Editing a minibinder against a bacterial histidine kinase

The starting design is a helical minibinder of 70 residues, and its target is a bacterial histidine kinase, possibly just one domain of it. Every structure and binding outcome here comes from computer prediction, and none has been measured.

Target: MSKKIFTTQEVAQLLSCDLTTVIKWVNAGKLNAYKTPGGHRRIEKHDLVKFISQYDMPMPEKLREVNRVLIVDDDPLFVEMAAAILGKVENISIDSAKEGFEAGEKVISFRPHVVILDMKLPGIDGFEVCRRIKDREETAGVKVIAVTAYGTPDDKKRILECGADHYFQKPVKAEQLLNTVQKLLP

Starting design: MRPLSPESERAVAALKEEFLAFARENLPPSARPDAEEYFEMLYDAFRGDFPRFLRMYEELARRFLEEFRR

Structure prediction before any mutation:
Amino acid sequence: MSKKIFTTQEVAQLLSCDLTTVIKWVNAGKLNAYKTPGGHRRIEKHDLVKFISQYDMPMPEKLREVNRVLIVDDDPLFVEMAAAILGKVENISIDSAKEGFEAGEKVISFRPHVVILDMKLPGIDGFEVCRRIKDREETAGVKVIAVTAYGTPDDKKRILECGADHYFQKPVKAEQLLNTVQKLLP
Amino acid sequence: MRPLSPESERAVAALKEEFLAFARENLPPSARPDAEEYFEMLYDAFRGDFPRFLRMYEELARRFLEEFRR
């Protein structure tokens, strides 16, 4: 999950320093933060990255995390459109698969956070791919966005039963795709 | 996302009108709203890269012609 807001304790852990040091930076105005109604401080990722860069500190690996999206669809037009839309977002890495066997391999090797999955695939169909993702402990945490050219009530029922986290009928509006992917990313 | 030049925007508008006219003439009424939505997805995906938009538009048009050929 791409964490965007941090507590002072989390910042101290990320930077391997004392909590009191982080609080001093916030109080001195060096690290931008805001307080909740309960008095707890929150630091936005943007401000933390800016602070780290401004003071020439090493950037923690966790702040460099790339969110991985796998697009599984045999329609190259859809793959290109979806990849272009998603590629406009920083820190997203995209791979694709044309059929269910390749998709299964890439779920393991690419380790996507989100899979955009066409339910009508050659070979192993998309419902089976989704079920296999959700049934295995190692991959059950992967979020699945099901897409289909057909929106029958039976399709919606089958999609819910295979464990998909979201559903779209094709074509998909760019804003809706982006919002849903970002919501489902860690 | 960078805005297209005025020339490119006029070309996109003309292509949209042409594509929707194609849809009215060749697609069943139930498929016509899908054609417009596909065009909009294409525009959203590639509006910052007009040469690529044109290439992908040709693919979209070909796909619909093949899908609904009689």

The binder lays its second and third helices against a target helix and the loops nearby. On the second helix, Tyr38, Met41, Leu42 and Ala45 gather around the target's Met81, with Phe46 joining from the following loop. On the third, Met56, Leu60 and Arg63 cover the target's Leu77. At the rim, the binder's Arg52 and Arg63 form salt bridges with the target's Glu80 and Asp75, respectively.

Each round edits the running best and is compared with it. Positions up to 70 below are the binder's, and higher numbers are the target's.

Round 1. E37Y/Y38L/L60Y changes Glu37 and Tyr38, which both touch the target's Pro171, and Leu60, which rests on Leu77. Tyr38 also reaches Met81. Against the running best, this variant likely loses on binding by a wide margin. It has no reliable placement on the target, so there are no new contacts to read and no single edit to blame.

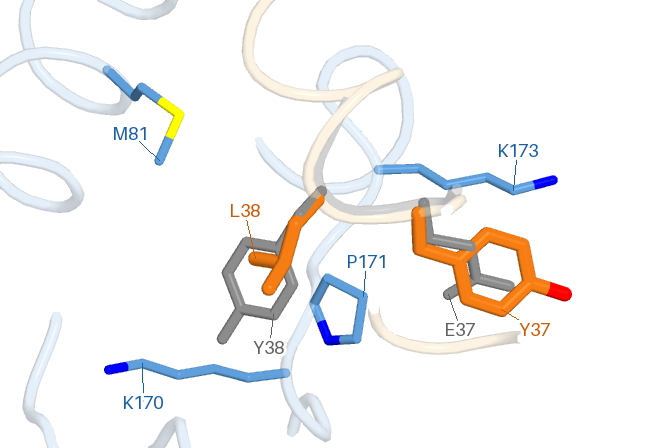
Y38L and E37Y near the target's Met81, Lys170, Pro171 and Lys173, with old side chains in gray, new ones in orange and target residues in blue. Here and below, any dashes link polar atoms that lie close in one sampled model; some don't hold up in repeat predictions, and the text doesn't count them.

Round 2. E37H/L42I/R52Y replaces Glu37 beside the target's Pro171, Leu42 against Met81, and Arg52, which pairs with Glu80. According to the prediction, the variant binds much worse than the running best. Its position on the target is uncertain. Tyrosine cannot reproduce arginine's salt bridge, which may be part of the cost.

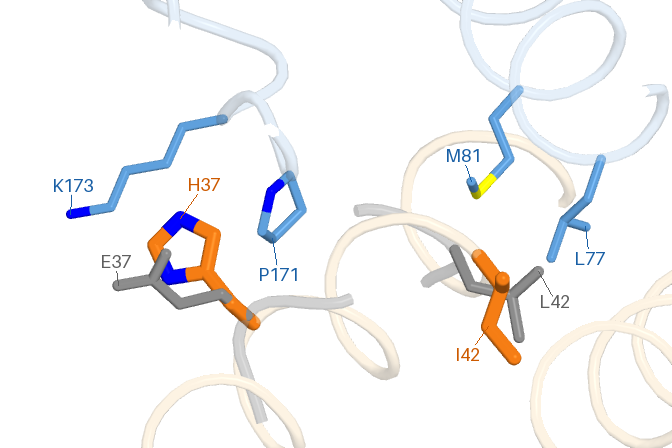
E37H and L42I, laid onto the earlier design's pose, near the target's Leu77, Met81, Pro171 and Lys173.

Round 3. Y38F/M41V/L42W alters three neighbors of the target's Met81, including Met41, which also touches Phe78 and Ile85. In terms of predicted binding, this is a large step backward. No convincing complex emerges. The side chains all remain hydrophobic, which suggests that this patch is particular about shape as well as chemistry.

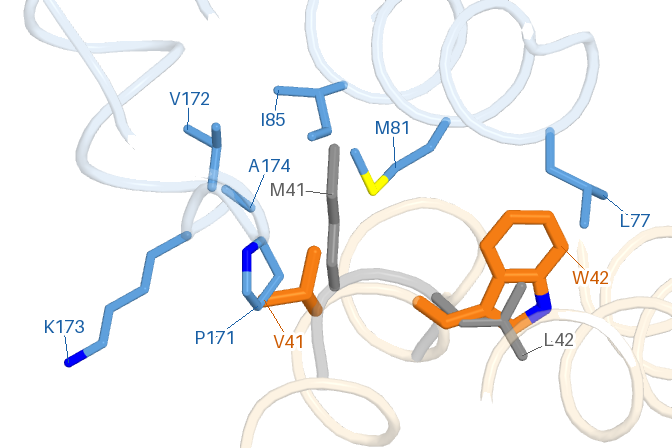
M41V and L42W with the target's Leu77, Met81, Ile85 and Pro171 through Ala174.

Round 4. E37G/R47D/G48D removes the side chain of Glu37, next to the target's Pro171, and changes the loop residues Arg47 and Gly48, which have no lasting contact with the target. As a result, a great deal of predicted affinity is gained. Asp47 forms a salt bridge with the target's Lys88, Asp48 grazes that lysine, and Gly37 only brushes Pro171. Met41 also picks up Ala82. Turning a positive loop negative beside a lysine is a plausible explanation, though the glycine may contribute. All three edits carry forward.

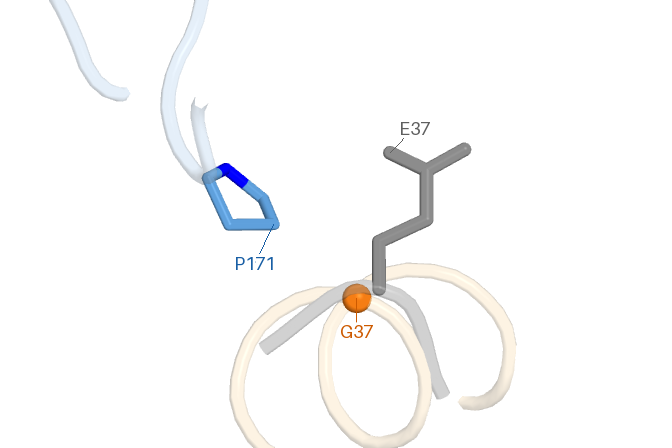
E37G beside the target's Pro171.

Round 5. S8D/D44E/E59R edits Ser8, away from the interface, Glu59, which skims the target's Leu77, and Asp44, which touches Ala174 and has a backbone hydrogen bond to Lys88. Against the running best, it likely wins on binding. Arg59 lies along Leu77 and pairs with Glu80, while the longer Glu44 now hydrogen-bonds to the backbone of Ala174. Asp8 stays out of contact. Met41 gains Val172, although Met1 leaves Lys88 and Phe46 leaves Glu80. Arginine seems well suited to position 59, offering a greasy stem to a leucine and a positive tip to an acid, but the credit may be shared. These edits are kept.

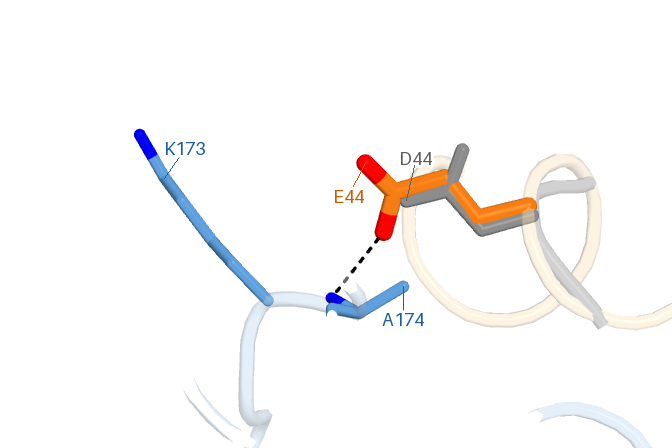
D44E beside the target's Lys173 and Ala174.

Round 6. L42K/R59E/L60M changes Leu42 on the target's Met81, Leu60 on Leu77, and the new Arg59, which spans Leu77 and Glu80. The prediction has this variant binding far worse than the running best, with no dependable docking arrangement. Putting a charge beside Met81 and restoring an acid near Glu80 could both be costly.

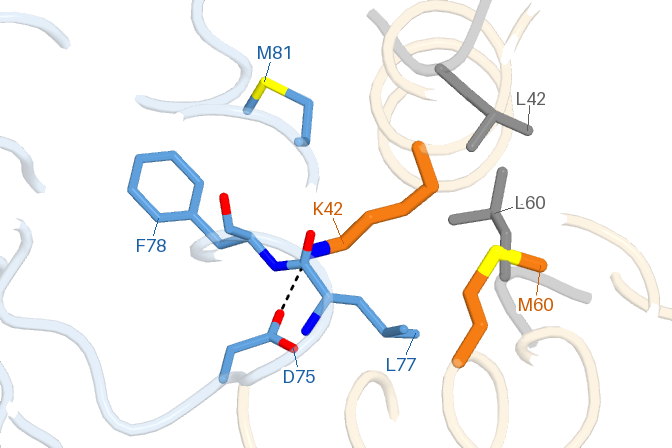
L42K and L60M near the target's Asp75, Leu77, Phe78 and Met81.

Round 7. Y38I/E44W/R59H swaps Tyr38 at the target's Met81 and Pro171, Glu44 at Ala174, and Arg59 at Leu77 and Glu80. For modelled binding, it is a long step backward. Ile38 keeps Pro171 but misses Met81. Trp44 leans on Ala174 and Glu175 without the hydrogen bond, and His59 makes no persistent contact. Met41 loses Val172, while Phe46 regains Glu80. The added surface contact apparently cannot make up for the lost interactions.

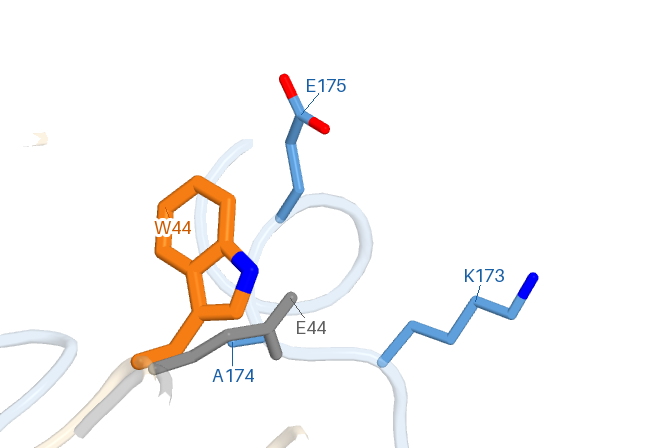
E44W with the target's Lys173, Ala174 and Glu175.

Round 8. Y38L/D48E/R63H changes Tyr38, against the target's Met81 and Pro171, and two salt-bridging residues: Asp48, by now paired with Lys88, and Arg63, paired with Asp75. Predicted affinity falls sharply as a result. Leu38, like isoleucine before it, holds Pro171 but not Met81. Glu48 drifts out of contact, and His63 hardly reaches Asp75. The loss of the Lys88 pairing suggests that the right charge also needs the right length.

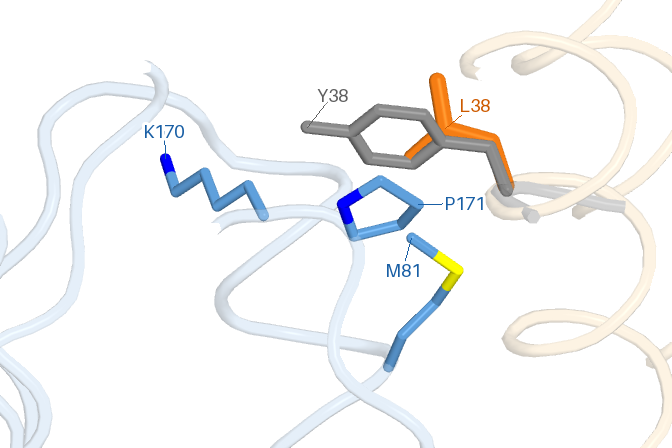
Y38L near the target's Met81, Lys170 and Pro171.

Round 9. K16R/L42A/P51E alters Lys16 and Pro51, neither in regular contact with the target, and Leu42, which sits against Met81. Against the running best, this set likely comes out ahead. Ala42 only grazes Met81, but the binder's Met56 now reaches it. Arg16 and Glu51 remain off the interface. A smaller residue at 42 may let the third helix settle closer, and replacing a helical proline could help the fold, but the effects cannot be separated. The variant becomes the running best.

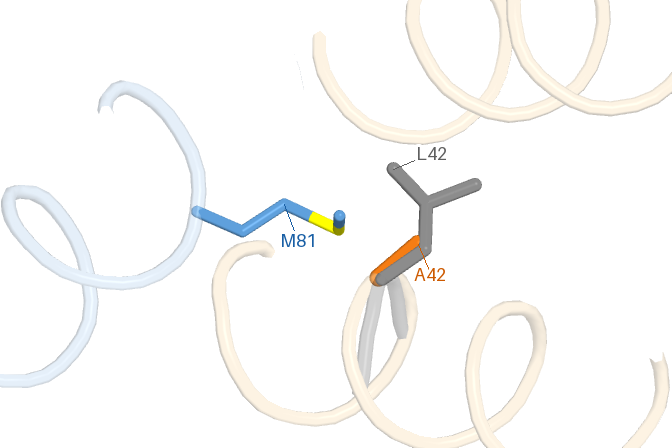
L42A beside the target's Met81.

Round 10. Y38G/M41F/E44Q edits Tyr38 at the target's Met81 and Pro171, Glu44 at Ala174, and Met41, which now nestles among Phe78, Met81, Ala82, Ile85 and Val172. According to the prediction, the variant binds much more weakly than the running best. Where it sits is unresolved. Glycine gives up the tyrosine's whole side chain, and a rigid phenylalanine may not fit where flexible methionine does.

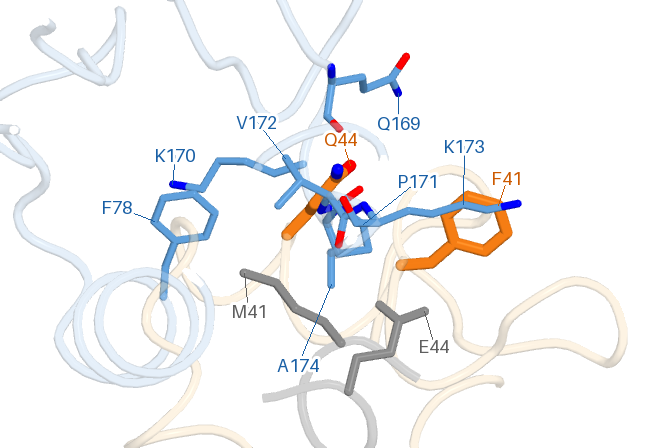
M41F and E44Q, laid onto the earlier design's pose, with the target's Phe78 and Gln169 through Ala174.

Round 11. M41R/L60F/R63E replaces Met41 in that same pocket, Leu60, now on both Leu77 and Met81 of the target, and Arg63, on Asp75 and Leu77. In terms of expected binding, it is a major setback, and no trustworthy pose is found. In the old arrangement it would bury a charge among hydrophobic residues and point one acid at another, and either could be enough.

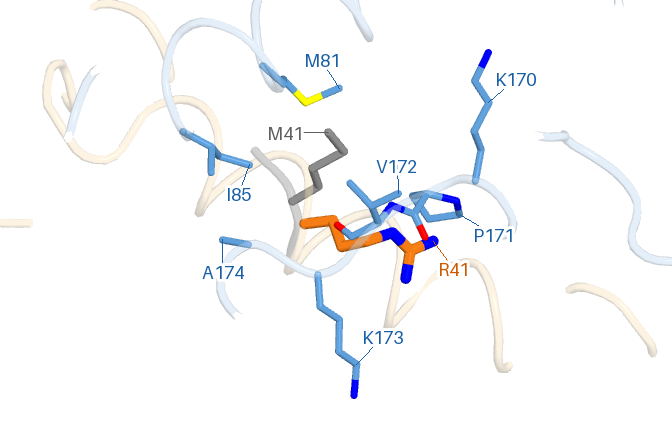
M41R, laid onto the earlier design's pose, with the target's Met81, Ile85 and Lys170 through Ala174.

Round 12. D47E/L60V/R63L changes Asp47, paired with the target's Lys88, Leu60, on Leu77 and Met81, and Arg63, on Asp75 and Leu77. As a result, much predicted affinity is lost. Glu47 keeps its salt bridge, but Val60 scarcely meets Leu77, and Leu63 touches Leu77 with no charge to offer Asp75. Lys88 loses its bonds with Ala45 and Asp48 and gains a backbone hydrogen bond with Glu44, while Tyr38 bonds to Asp75. The weakened grip of the third helix is a likely cause.

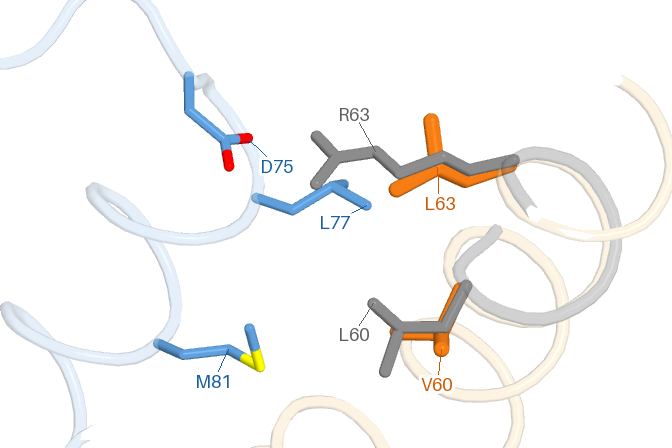
R63L and L60V near the target's Asp75, Leu77 and Met81.

Round 13. E44Q/R59F/R63K edits Glu44 at the target's Ala174, along with Arg59 and Arg63, which both touch Leu77 and pair with Glu80 and Asp75, respectively. Against the running best, it likely loses on binding. Gln44 and Lys63 preserve their predecessors' contacts, and Phe46 regains Glu80. Phe59 still covers Leu77 but cannot form the salt bridge, the most visible loss and a reasonable suspect.

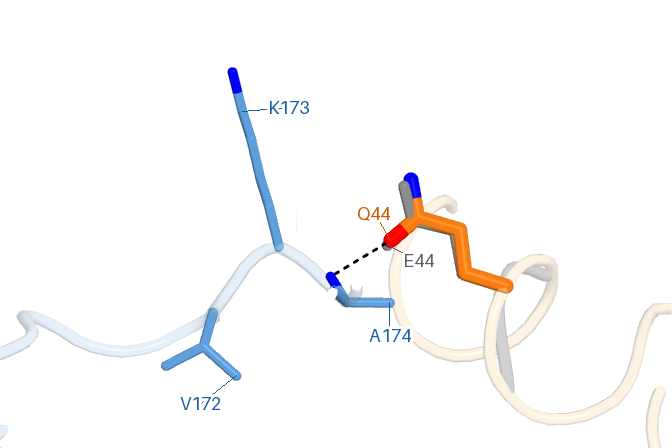
E44Q beside the target's Val172, Lys173 and Ala174.

Round 14. E44S/D47N/L60R changes Glu44 at the target's Ala174, Asp47 at Lys88, and Leu60 at Leu77 and Met81. The variant is predicted to bind far worse than the running best, and it finds no well-defined seat. Serine may be too short to reach the Ala174 backbone, and arginine brings charge to a hydrophobic contact.

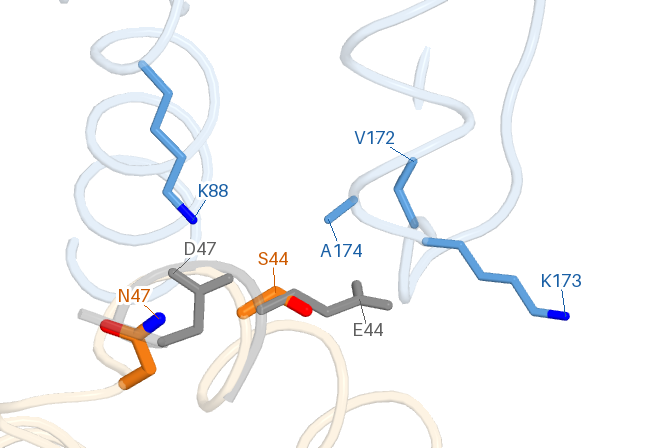
E44S and D47N with the target's Lys88, Val172, Lys173 and Ala174.

Round 15. L20Y/Y38E/D47N alters Leu20, off the interface, Tyr38, on the target's Met81 and Pro171, and Asp47, paired with Lys88. In terms of computed binding, this is a step backward. Tyr20 stays clear of the target, Glu38 lands near the like-charged Asp75, and Asn47 has a hydrogen bond to Lys88 in place of the salt bridge. Met41 loses Val172, and Arg52 loses Glu80. Poorer charge matching probably contributes, but the contacts do not explain why the drop is milder than in other rounds that replace Tyr38.

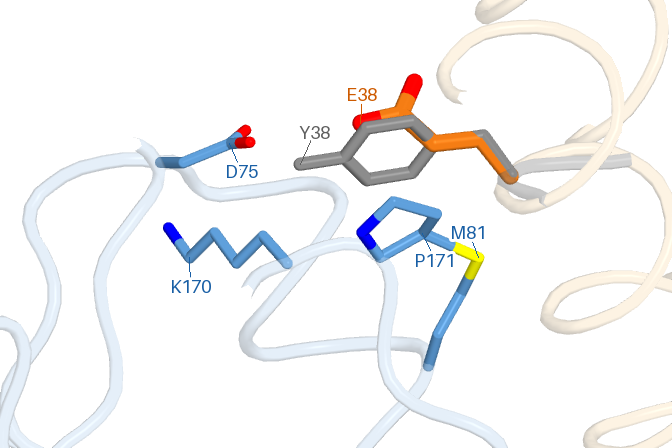
Y38E near the target's Asp75, Met81, Lys170 and Pro171.

Round 16. F46L/D47L/R59E replaces Phe46, on the target's Met81 and Ala84, Asp47, paired with Lys88, and Arg59, on Leu77 and Glu80. Predicted affinity drops steeply. Leu46 just brushes Ala84, Leu47 has no stable contact, and Glu59 keeps Leu77 but not Glu80. Hydrophobic cover and charge pairing are lost together, and both probably matter.

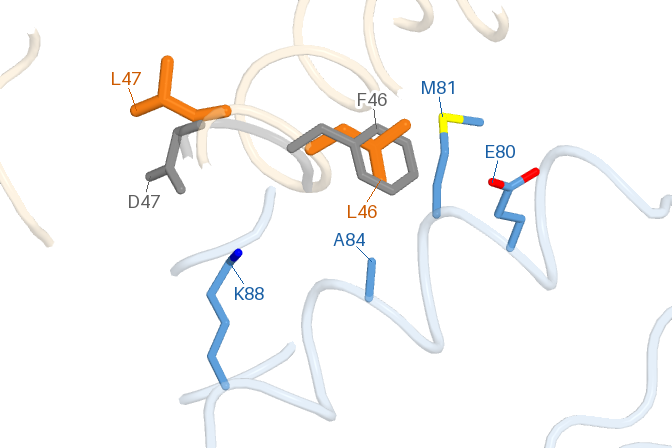
F46L and D47L near the target's Glu80, Met81, Ala84 and Lys88.

Round 17. G37F/Y38W/A45F enlarges Gly37, at the fringe of the target's Pro171, Tyr38, on Met81 and Pro171, and Ala45, which touches Met81 and Ile85 and has a backbone hydrogen bond to Lys88. Against the running best, it likely loses heavily. The binder cannot be placed with any certainty. Crowding is a plausible reason, especially where alanine already lies against the target helix.

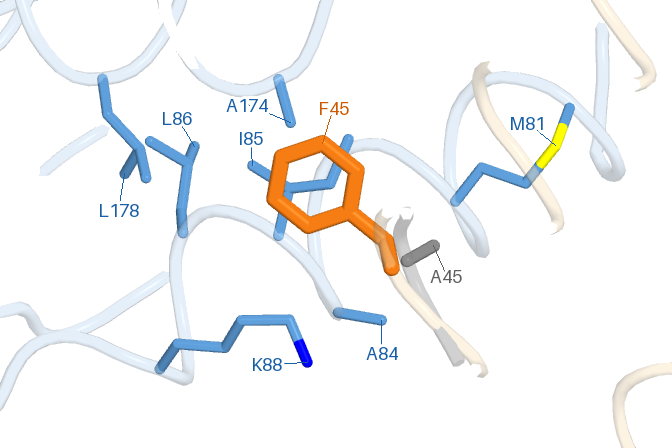
A45F, laid onto the earlier design's pose, with the target's Met81, Ala84, Ile85, Leu86, Lys88, Ala174 and Leu178.

The best design overall is the one from round 9, combining E37G/R47D/G48D, S8D/D44E/E59R and K16R/L42A/P51E. It is predicted to bind far better than the starting design, and its interface is modelled with confidence.

Final design: MRPLSPEDERAVAALREEFLAFARENLPPSARPDAEGYFEMAYEAFDDDFERFLRMYERLARRFLEEFRR

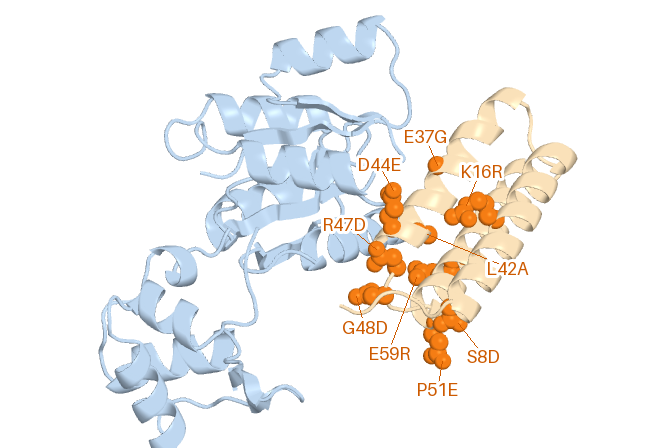
The whole final complex, with the target in pale blue, the binder in pale orange and the side chains that differ from the start as orange spheres.

So what does this target want? Edits always came in threes, so any one position's role is an inference, but the predictions favor a closely fitted hydrophobic center. On the binder, that means flexible Met41 in the pocket by the target's Phe78 and Ile85, aromatic Tyr38 and Phe46 against Met81, and Met56 and Leu60 over Leu77 and Met81. Small residues appear to suit positions 37, 42 and 45.

Around that center, the predictions favor matched charges: aspartates at binder positions 47 and 48 for the target's Lys88, arginines at 52 and 59 for Glu80, and a long, positive side chain at 63 for Asp75. Position 44 seems to need a polar side chain long enough to reach the backbone of Ala174. They disfavor extra bulk or buried charge in the center, shorter replacements for Tyr38, Met41, Phe46 or Leu60, acids facing the target's Asp75 or Glu80, and trading a salt bridge for hydrophobic contact alone.